Substitutions in an antibody against a DUF6431 domain-containing protein

The starting design was an antibody Fv modelled against a DUF6431 domain-containing protein from Aquibacillus salsiterrae. It sat across a target strand and a neighbouring loop, with the heavy chain making most of the contacts.

Target sequence, possibly one domain of the protein: MTIILEYPHSIKHYIKFINHIDIECNCPFCGRPLWNHGKYKRTVHHKTKSYVIPIIRKRCPDCDKTFSLLPSFVRPWARFSNH

Starting design: VH: EVQLLESGGGLVQPGGSLRLSCAASGFTFSNYSMNWVRQAPGKGLEWVSSIYPNGINKYYADSLKGRFTISRDNSKNTLYLQMNSLRAEDTAVYYCARIGPEAFDIWGQGTLVTVSS VL: QSVLTQPPSASGTPGQRVTISCTGTSSNLGKKKKVSWYQQLPGTAPKLLIYGNNKRPSGVPNRFSGSKSGTSASLAISGLRSEDFADYYCGTLSSEVPEMVFGGGTRLEIK

Predicted complex (target, then binder):
């Protein structure tokens, strides 16, 4: 499942700093704080360049659902909510 | 105490628009997904729309795609539903609901929308 | 319209026990799905009675109980009272989005 992480800075800023930021968010299905559930790397295309970015994973301790926090500058996900 | 209070319902002609509001109090609104559920007169409950705590992830019933827009203002503890191109079949009581432990655990009293010539 | 099937009505007498069924498919009620139940008294908003198949929120009497087996869920109401006259809905959340799928509702009459 995907949660859109609103990231108001550049993709380069994200790559440099995101691993030093503790992102807090709540489970969309039960309202409980999500626990850290690792990270993985994903190649994305942005403005004609390719980047390898870290993707934060979260897990709800109560409903066992897992989520990927996808930054808002990633083209497909940035267009789904409020175009 | 935890409360949800809908407003903005009324009588509107087909093709018209209304904006519903839901005022939340007694809990940290920004922690929860919020939902709209409607009930036509004499009919059952129908999920309309949901919005994540982030205010960005939004979901709609397929039958309503493109006509309704869910939004929230976490600084005002308020949920909204913008309804456009209203049809007679949209006549219903509209409830806001908080998602809790995989259920709708808090409901407002509802606001009536009547779409009639 | 509803993919969860409930009988349209049920009845019982004061002091007795009644069960209300909610029948679904493997996709909406069989894949680690959690069922919730809602009571709607005449002229009022729905109220959560049961979540997580069988858990009661604070303030709901223990004479209300829920169960789930296979692709079916049941709400049991023991010690029936006249104030239990209401419509009862089952619901499940979709796996991919926070969409609640409701049953068609069951009107419980107390005779």
């Amino acid at each position: 499942m995907t949660i859109i992480l609103e990231y108001p800075h550049s993709i380069k800023h994200y790559i440099k700093f995101i691993n030093h930021i503790d992102i807090e968010c709540n489970c969309p299905f039960c309202g409980r704080p999500l626990w850290n559930h690792g990270k993985y790397k994903r190649t994305v295309h942005h403005k004609t360049k390719s980047y390898v970015i870290p993707i934060i994973r979260k897990r709800c301790p109560d409903c066992d659902k897992t989520f990927s926090l996808l930054p808002s500058f990633v083209r497909p996900w940035a267009r789904f909510s409020n175009h | 105490e935890v409360q949800l209070l809908e407003s903005g319902g009324g009588l509107v002609q087909p093709g018209g628009s209304l904006r519903l509001s839901c005022a939340a109090s007694g809990f940290t609104f920004s922690n929860y997904s919020m939902n709209w559920v409607r009930q036509a007169p004499g009919k059952g409950l129908e999920w309309v729309s949901s919005i994540y705590p982030n205010g960005i992830n939004k979901y709609y019933a397929d039958s309503l795609k493109g006509r309704f827009t869910i939004s929230r203002d976490n600084s005002k503890n308020t949920l909204y539903l913008q309804m456009n191109s209203l049809r007679a079949e949209d006549t219903a009581v509209y409830y806001c609901a908080r998602i809790g432990p995989e259920a709708f655990d808090i409901w407002g009293q509802g606001t009536l929308v009547t779409v009639s010539s | 319209q509803s993919v969860l099937t409930q009988p349209p009505s049920a009845s019982g007498t004061p002091g007795q026990r009644v069960t209300i069924s909610c029948t679904g498919t493997s996709s909406n009620l069989g894949k680690k799905k959690k069922v919730s139940w809602y009571q709607q008294l005449p002229g009022t908003a729905p109220k959560l009675l049961i979540y997580g198949n069988n858990k009661r929120p604070s303030g709901v009497p223990n004479r209300f109980s829920g169960s789930k087996s296979g692709t079916s869920a049941s709400l049991a109401i023991s010690g029936l009272r006249s104030e239990d006259f209401a419509d009862y809905y089952c619901g499940t959340l979709s796996s991919e989005v926070p969409e609640m799928v409701f049953g068609g509702g069951t009107r419980l009459e107390i005779k």

Numbering is sequential along each chain, not by an antibody scheme. Heavy-chain CDR-H2 lay along target residues T2 to E6, while CDR-H1 met the target loop from N26 to G31. Heavy-chain I99 and light-chain L93 and P98 gathered around target F29. Every structure here was computed, and every gain, loss or tie is an estimate rather than a measurement.

Round 1 changed heavy-chain I to V at position 56 and light-chain P to W at position 98. I56 had rested against target I4 and E6, and P98 against target F29. The pair probably left the binder holding the target far less tightly. No reliable pose emerged, so new contacts could not be read. Tryptophan may have crowded F29, though the shorter valine could also have contributed.

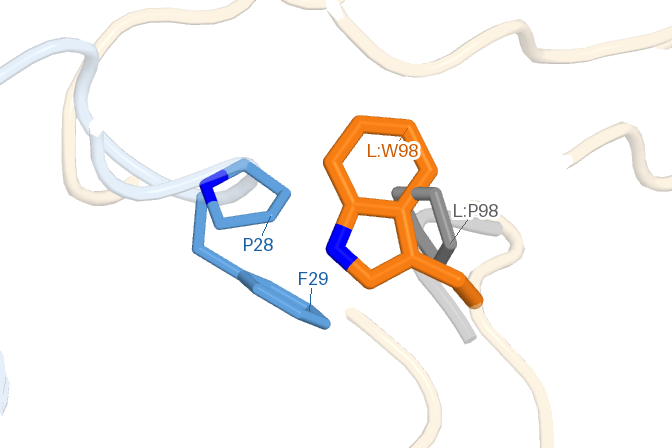
Light-chain P to W at position 98 is overlaid on the earlier pose near target P28 and F29, with the old side chain gray, the new one orange and target residues blue. Only one of the repeated predictions is pictured each time, with dashes for its possible hydrogen bonds; only those that persist from model to model count as bonds in the text.

Round 2 changed heavy-chain N to Q at position 54 and N to R at position 57. Both asparagines had hydrogen-bonded to the backbone of target I4, and N57 also to that of target T2. The change was predicted to hurt binding badly. The binder's placement became uncertain, perhaps because longer side chains overshot the backbone groups that asparagine reached.

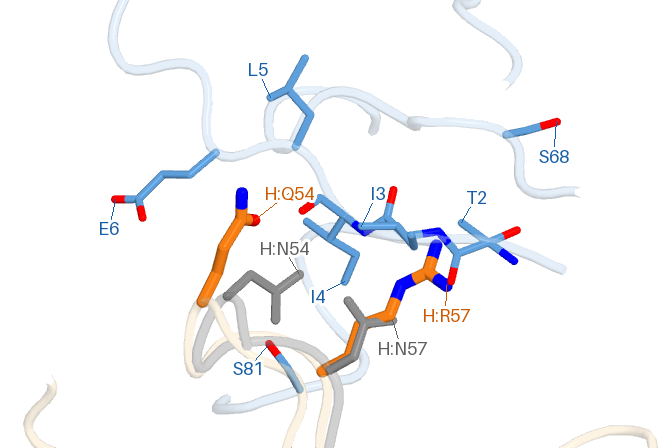
Heavy-chain N to Q at position 54 and N to R at position 57 are overlaid on the earlier pose near target T2 to E6.

Round 3 changed heavy-chain S to V at position 33 and Y to W at position 52. S33 had hydrogen-bonded to the backbone of target P28, and Y52 had lain against target I3 and P28. Here, predicted binding got much worse. There was no trustworthy complex to inspect, but valine lacks serine's hydroxyl, and both replacements added bulk where space may have been tight.

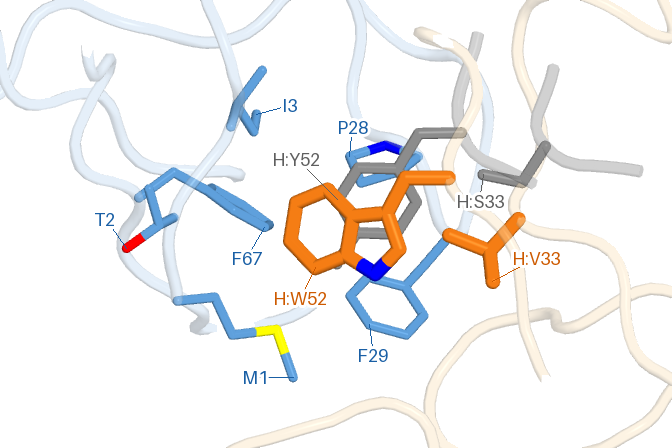
Heavy-chain S to V at position 33 and Y to W at position 52 are shown with target I3, P28 and F29.

Round 4 changed heavy-chain Y to R at position 52 and N to E at position 54, altering the ring against target I3 and P28 and the amide bonded to target I4. Afterwards, the binder likely bound far more loosely. Its position was unresolved. Charges are costly to bury, and these plausibly suited neither the nonpolar patch nor the strand backbone.

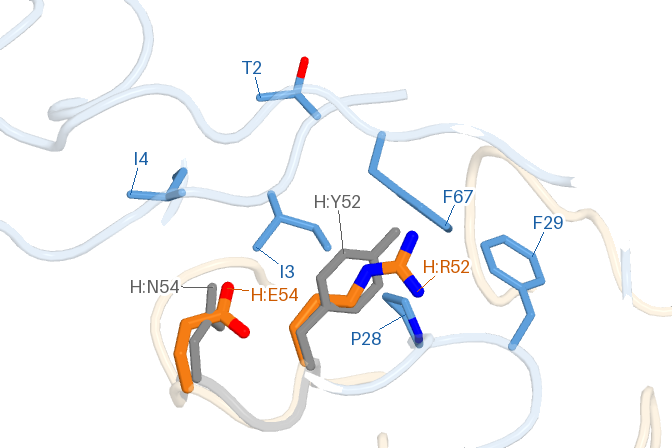
Heavy-chain Y to R at position 52 and N to E at position 54 are overlaid on the earlier pose near target I3, I4 and P28.

Round 5 changed heavy-chain N to S at position 31 and Y to H at position 52. N31 had touched target N26, while Y52 had covered target I3 and P28. With these substitutions, the modelled binder appeared to bind much less tightly. No dependable pose was found. Histidine's smaller, more polar ring may have covered the patch poorly, but the serine's share was unknown.

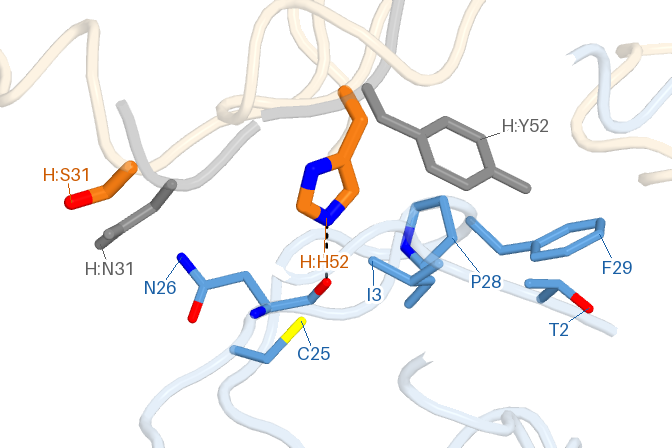
Heavy-chain N to S at position 31 and Y to H at position 52 are shown with target I3, N26 and P28.

Round 6 changed heavy-chain N to I at position 54, which had bonded to the target I4 backbone, and light-chain P to F at position 98, which had met target F29. Compared with the current lead, still the starting design, this binder showed a large loss of predicted affinity. Its docking was uncertain. Isoleucine's side chain cannot hydrogen-bond, and replacing proline may have reshaped CDR-L3.

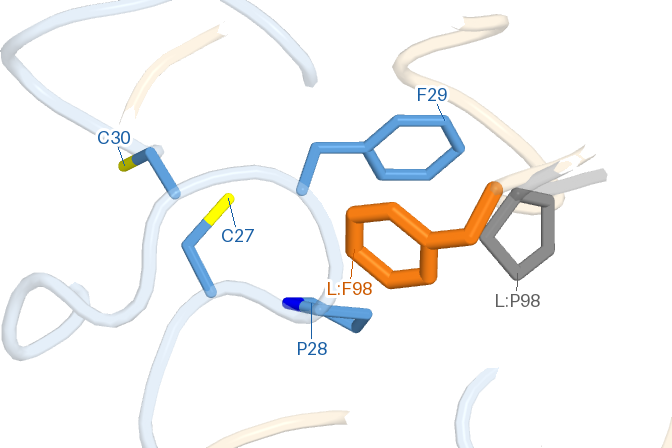
Light-chain P to F at position 98 is overlaid on the earlier pose near target P28 and F29.

Round 7 changed heavy-chain P to D at position 101 and E to L at position 102. P101 had only grazed target F29 and C30. E102 had touched target C63 and shared a backbone hydrogen bond with target F29. These substitutions probably left the binder gripping more tightly, and the variant became the current lead. D101 formed a salt bridge with target R32, despite lying near the like-charged target D62. L102 kept the backbone bond and nestled against target F29, C30 and C63. Pairing a charge and covering a nonpolar patch could each have helped.

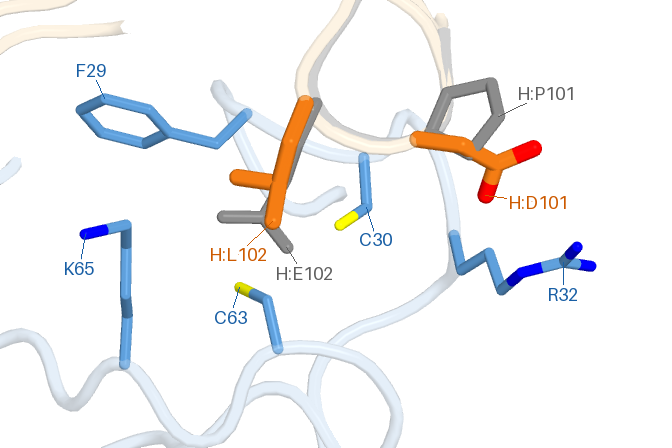
Heavy-chain P to D at position 101 and E to L at position 102 are shown with target F29, C30, R32 and C63.

Round 8 changed heavy-chain G to K at position 100 and D to P at position 101. G100 had skimmed target F29 and C30, and D101 had paired with target R32. The change was predicted to hurt binding. Both new residues only brushed the target loop, the salt bridge vanished, and heavy-chain L102 lost its backbone bond to target F29. Trading a negative charge for a positive one near R32 was probably unfavorable.

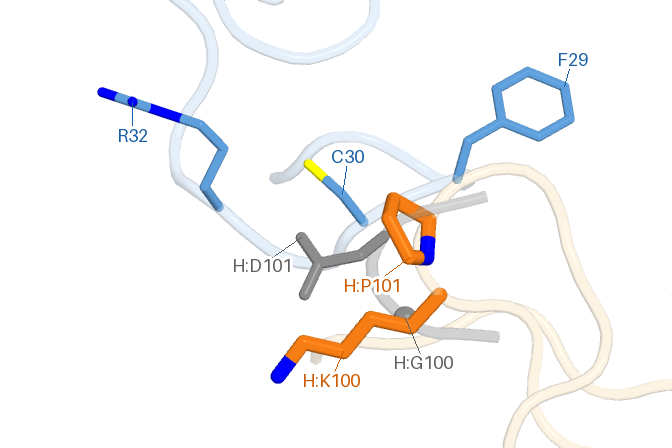
Heavy-chain G to K at position 100 and D to P at position 101 are shown with target F29, C30 and R32.

Round 9 changed heavy-chain N to F at position 57 and light-chain V to I at position 97. N57 had bonded to the backbone of target T2 and I4, whereas V97 had scarcely reached target F29. For this pair, computed binding got far worse. No convincing pose remained. Losing the asparagine's hydrogen bonds seemed a likelier cause than the modest light-chain substitution.

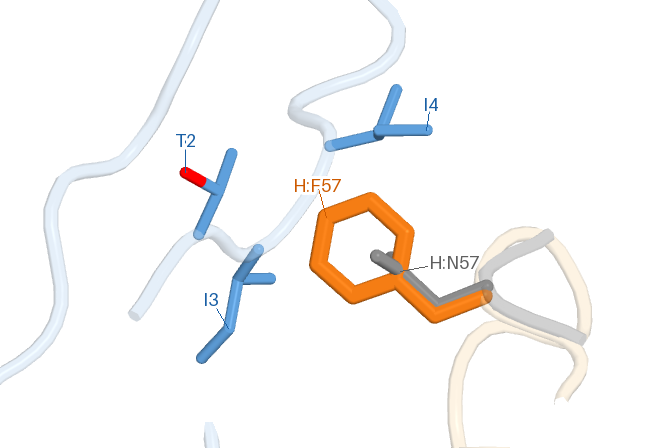
Heavy-chain N to F at position 57 is overlaid on the earlier pose near target T2, I3 and I4.

Round 10 changed heavy-chain Y to E at position 32, which had lain against target G31, and N to P at position 57, which had bonded to the target strand. After this, the binder likely bound much more loosely. It could not be placed reliably. Proline has no hydrogen-bond donor to offer the strand, and glutamate lacks tyrosine's flat face, so either could have been responsible.

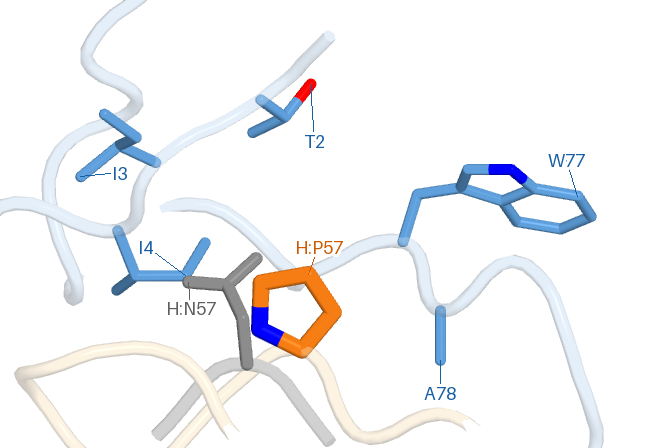
Heavy-chain N to P at position 57 is shown with target T2, I3 and I4.

Round 11 changed heavy-chain K to T at position 58 and G to Y at position 100. K58 had made only glancing contact with target S81 and N82, as had G100 with target F29 and C30. With these substitutions, the modelled binder appeared to bind more tightly, and it became the current lead. T58 made no lasting contact, but Y100 lay against target R32 and hydrogen-bonded to it. Heavy-chain D101 was also no longer close to target D62. Aromatic rings pair well with arginine, which suggested a reason, although tyrosine was not tested alone.

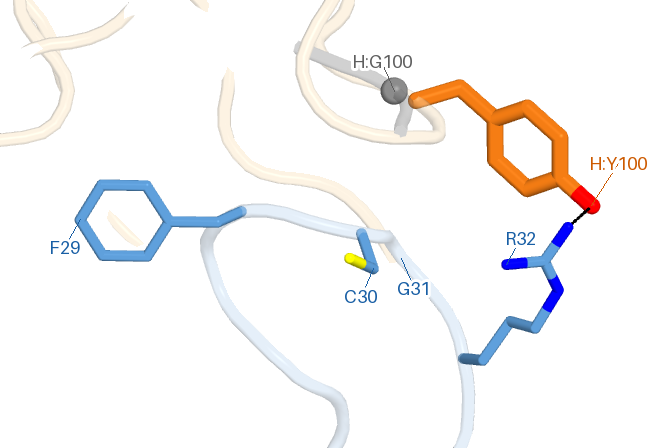
Heavy-chain G to Y at position 100 is shown with target F29 to R32.

Round 12 changed heavy-chain Y to L at position 59 and L to Y at position 102. Y59 had brushed target T2, N82 and H83, and L102 had covered target F29, C30 and C63. Against the current lead, this binder showed a steep loss of predicted affinity. L59 had no stable contact. Y102 kept leucine's partners, yet heavy-chain Y100 lost its hold on target R32. CDR-H3 may have shifted, or Y59 may have mattered more than its faint contacts implied.

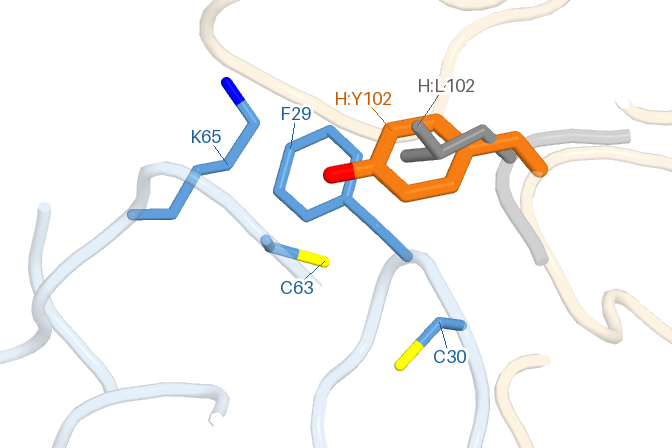
Heavy-chain L to Y at position 102 is shown with target F29, C30, C63 and K65.

Round 13 changed heavy-chain D to P at position 101 and light-chain S to G at position 94. In the current lead, D101 had a salt bridge to target R32 and a backbone bond to target C30, while S94 grazed target F29 and K65. The pair probably left the binder holding far less tightly. Both replacements made only faint contact, and heavy-chain Y100 no longer packed against R32. Proline has neither a charge nor a backbone NH, which plausibly explained much of the loss.

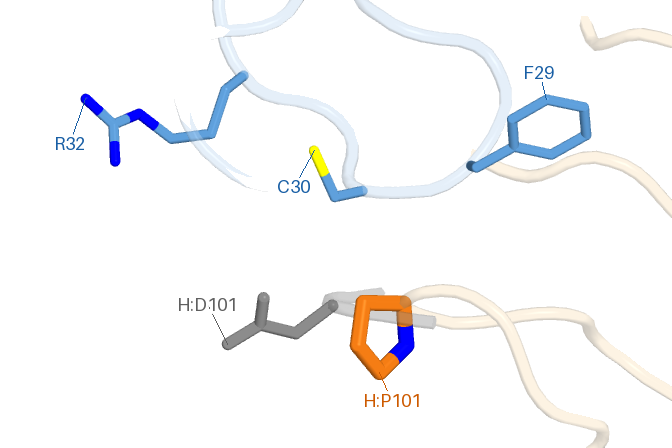
Heavy-chain D to P at position 101 is shown with target F29, C30 and R32.

Round 14 changed heavy-chain Y to D at position 100, which had engaged target R32, and L to G at position 102, which had covered target F29, C30 and C63. The change was predicted to hurt binding severely. D100 made a salt bridge with R32, but G102 kept only the backbone bond, and heavy-chain D101 was again near target D62. An extra charge pair apparently could not repay the lost packing.

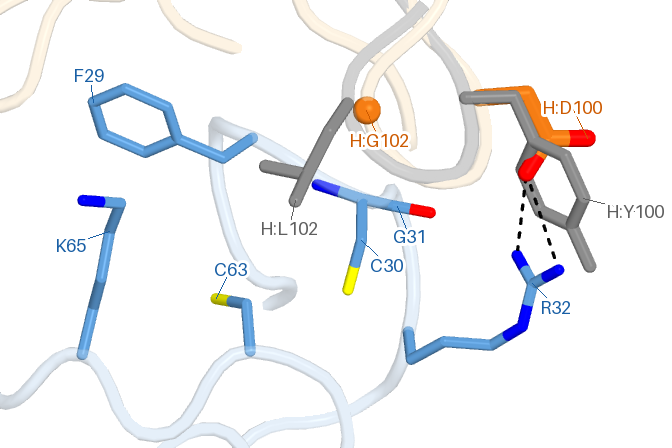
Heavy-chain Y to D at position 100 and L to G at position 102 are shown with target F29, C30, R32 and C63.

Round 15 changed heavy-chain N to F at position 57 and L to F at position 102, altering the amide bonded to target T2 and I4 and the side chain against target F29, C30 and C63. This time, predicted binding got much worse. No credible pose emerged. As in round 9, the missing asparagine was the likely cause, so little could be concluded about F102.

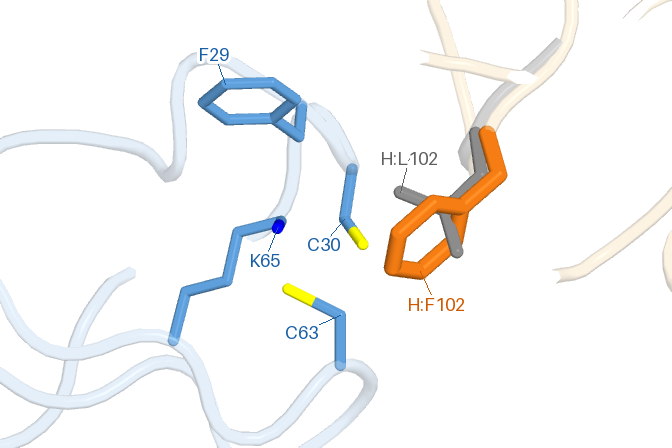
Heavy-chain L to F at position 102 is overlaid on the earlier pose near target F29, C30 and C63.

Round 16 changed heavy-chain I to F at position 56 and light-chain S to D at position 95. I56 had rested on target I4 and E6, and the backbone of S95 had hydrogen-bonded to target K65. Afterwards, the binder likely bound about as before, and the current lead was kept. Both replacements preserved those contacts. Position 56 seemed to have room for a ring, and a backbone bond need not depend on the side chain.

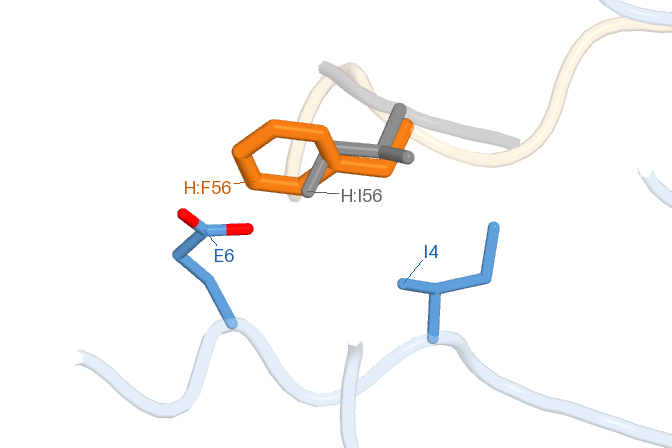
Heavy-chain I to F at position 56 is shown with target I4 and E6.

Round 17 changed heavy-chain N to S at position 31, which had touched target N26, and S to F at position 33, which had bonded to the target P28 backbone. With these substitutions, the modelled binder appeared to bind far less tightly. Its pose was unreliable. Phenylalanine, like valine earlier, added bulk and removed a hydroxyl beside P28, although S31 could also have contributed.

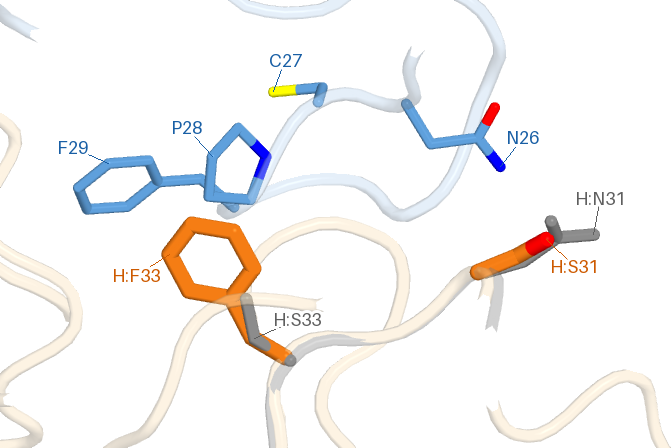
Heavy-chain N to S at position 31 and S to F at position 33 are overlaid on the earlier pose near target N26 and P28.

Round 18 changed heavy-chain Y to V at position 100 and L to W at position 102. Y100 had engaged target R32, and L102 target F29, C30 and C63. Compared with the current lead, this binder showed essentially no change in predicted affinity and was not carried forward. V100 hardly reached R32, while W102 kept the backbone bond and spread over target F29, C63 and K65. Light-chain S95 lost its bond to K65. Tryptophan's broad surface may have offset the losses, which suggested that bulk alone had not caused the decline in round 12.

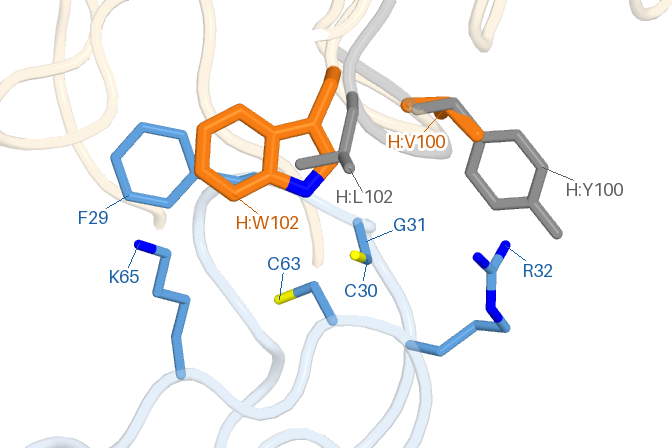
Heavy-chain Y to V at position 100 and L to W at position 102 are shown with target F29, R32, C63 and K65.

The best design overall came from round 11 and carried heavy-chain T58, Y100, D101 and L102. Its interface was confidently modelled, and its predicted binding was far better than the starting design's.

Final design: VH: EVQLLESGGGLVQPGGSLRLSCAASGFTFSNYSMNWVRQAPGKGLEWVSSIYPNGINTYYADSLKGRFTISRDNSKNTLYLQMNSLRAEDTAVYYCARIYDLAFDIWGQGTLVTVSS VL: QSVLTQPPSASGTPGQRVTISCTGTSSNLGKKKKVSWYQQLPGTAPKLLIYGNNKRPSGVPNRFSGSKSGTSASLAISGLRSEDFADYYCGTLSSEVPEMVFGGGTRLEIK

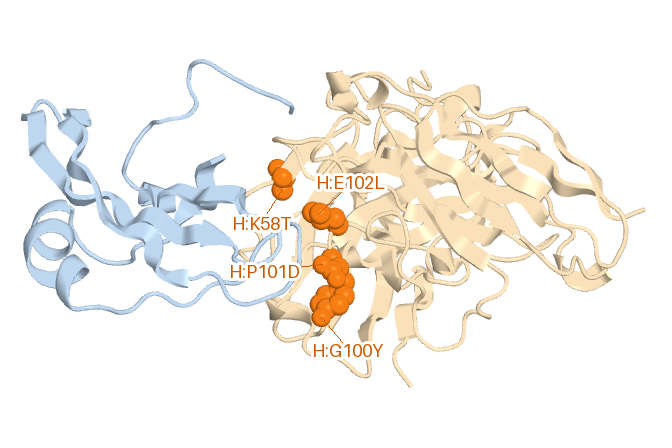
The whole final complex is shown with the target pale blue, the binder pale orange and the side chains that differ from the start as orange spheres.

Taken together, the predictions favored keeping short polar side chains where the target exposed its backbone: heavy-chain N54 and N57 along target T2 to I4, and heavy-chain S33 at target P28. They also favored heavy-chain Y52 over target I3 and P28, and light-chain P98 beside target F29. Every variant that replaced one of these lost its reliable pose, so they are best left alone, although substitutions always came in pairs and individual blame remained an inference. Heavy-chain position 56 and light-chain position 95 tolerated at least one alternative.

The predicted gains centred on CDR-H3. There the models favored aspartate at heavy-chain position 101 to pair with target R32, and a substantial nonpolar side chain at heavy-chain position 102 to cover target F29 and C63. Leucine served with tyrosine at position 100, and tryptophan served about equally with valine there. They disfavored proline at 101, and variants with glycine or tyrosine at 102 or a charge at 100 also fared worse. Overall, the predictions favored a binder that hydrogen-bonds to the target's strand, surrounds F29 with nonpolar surface and meets R32 with one well-placed negative charge.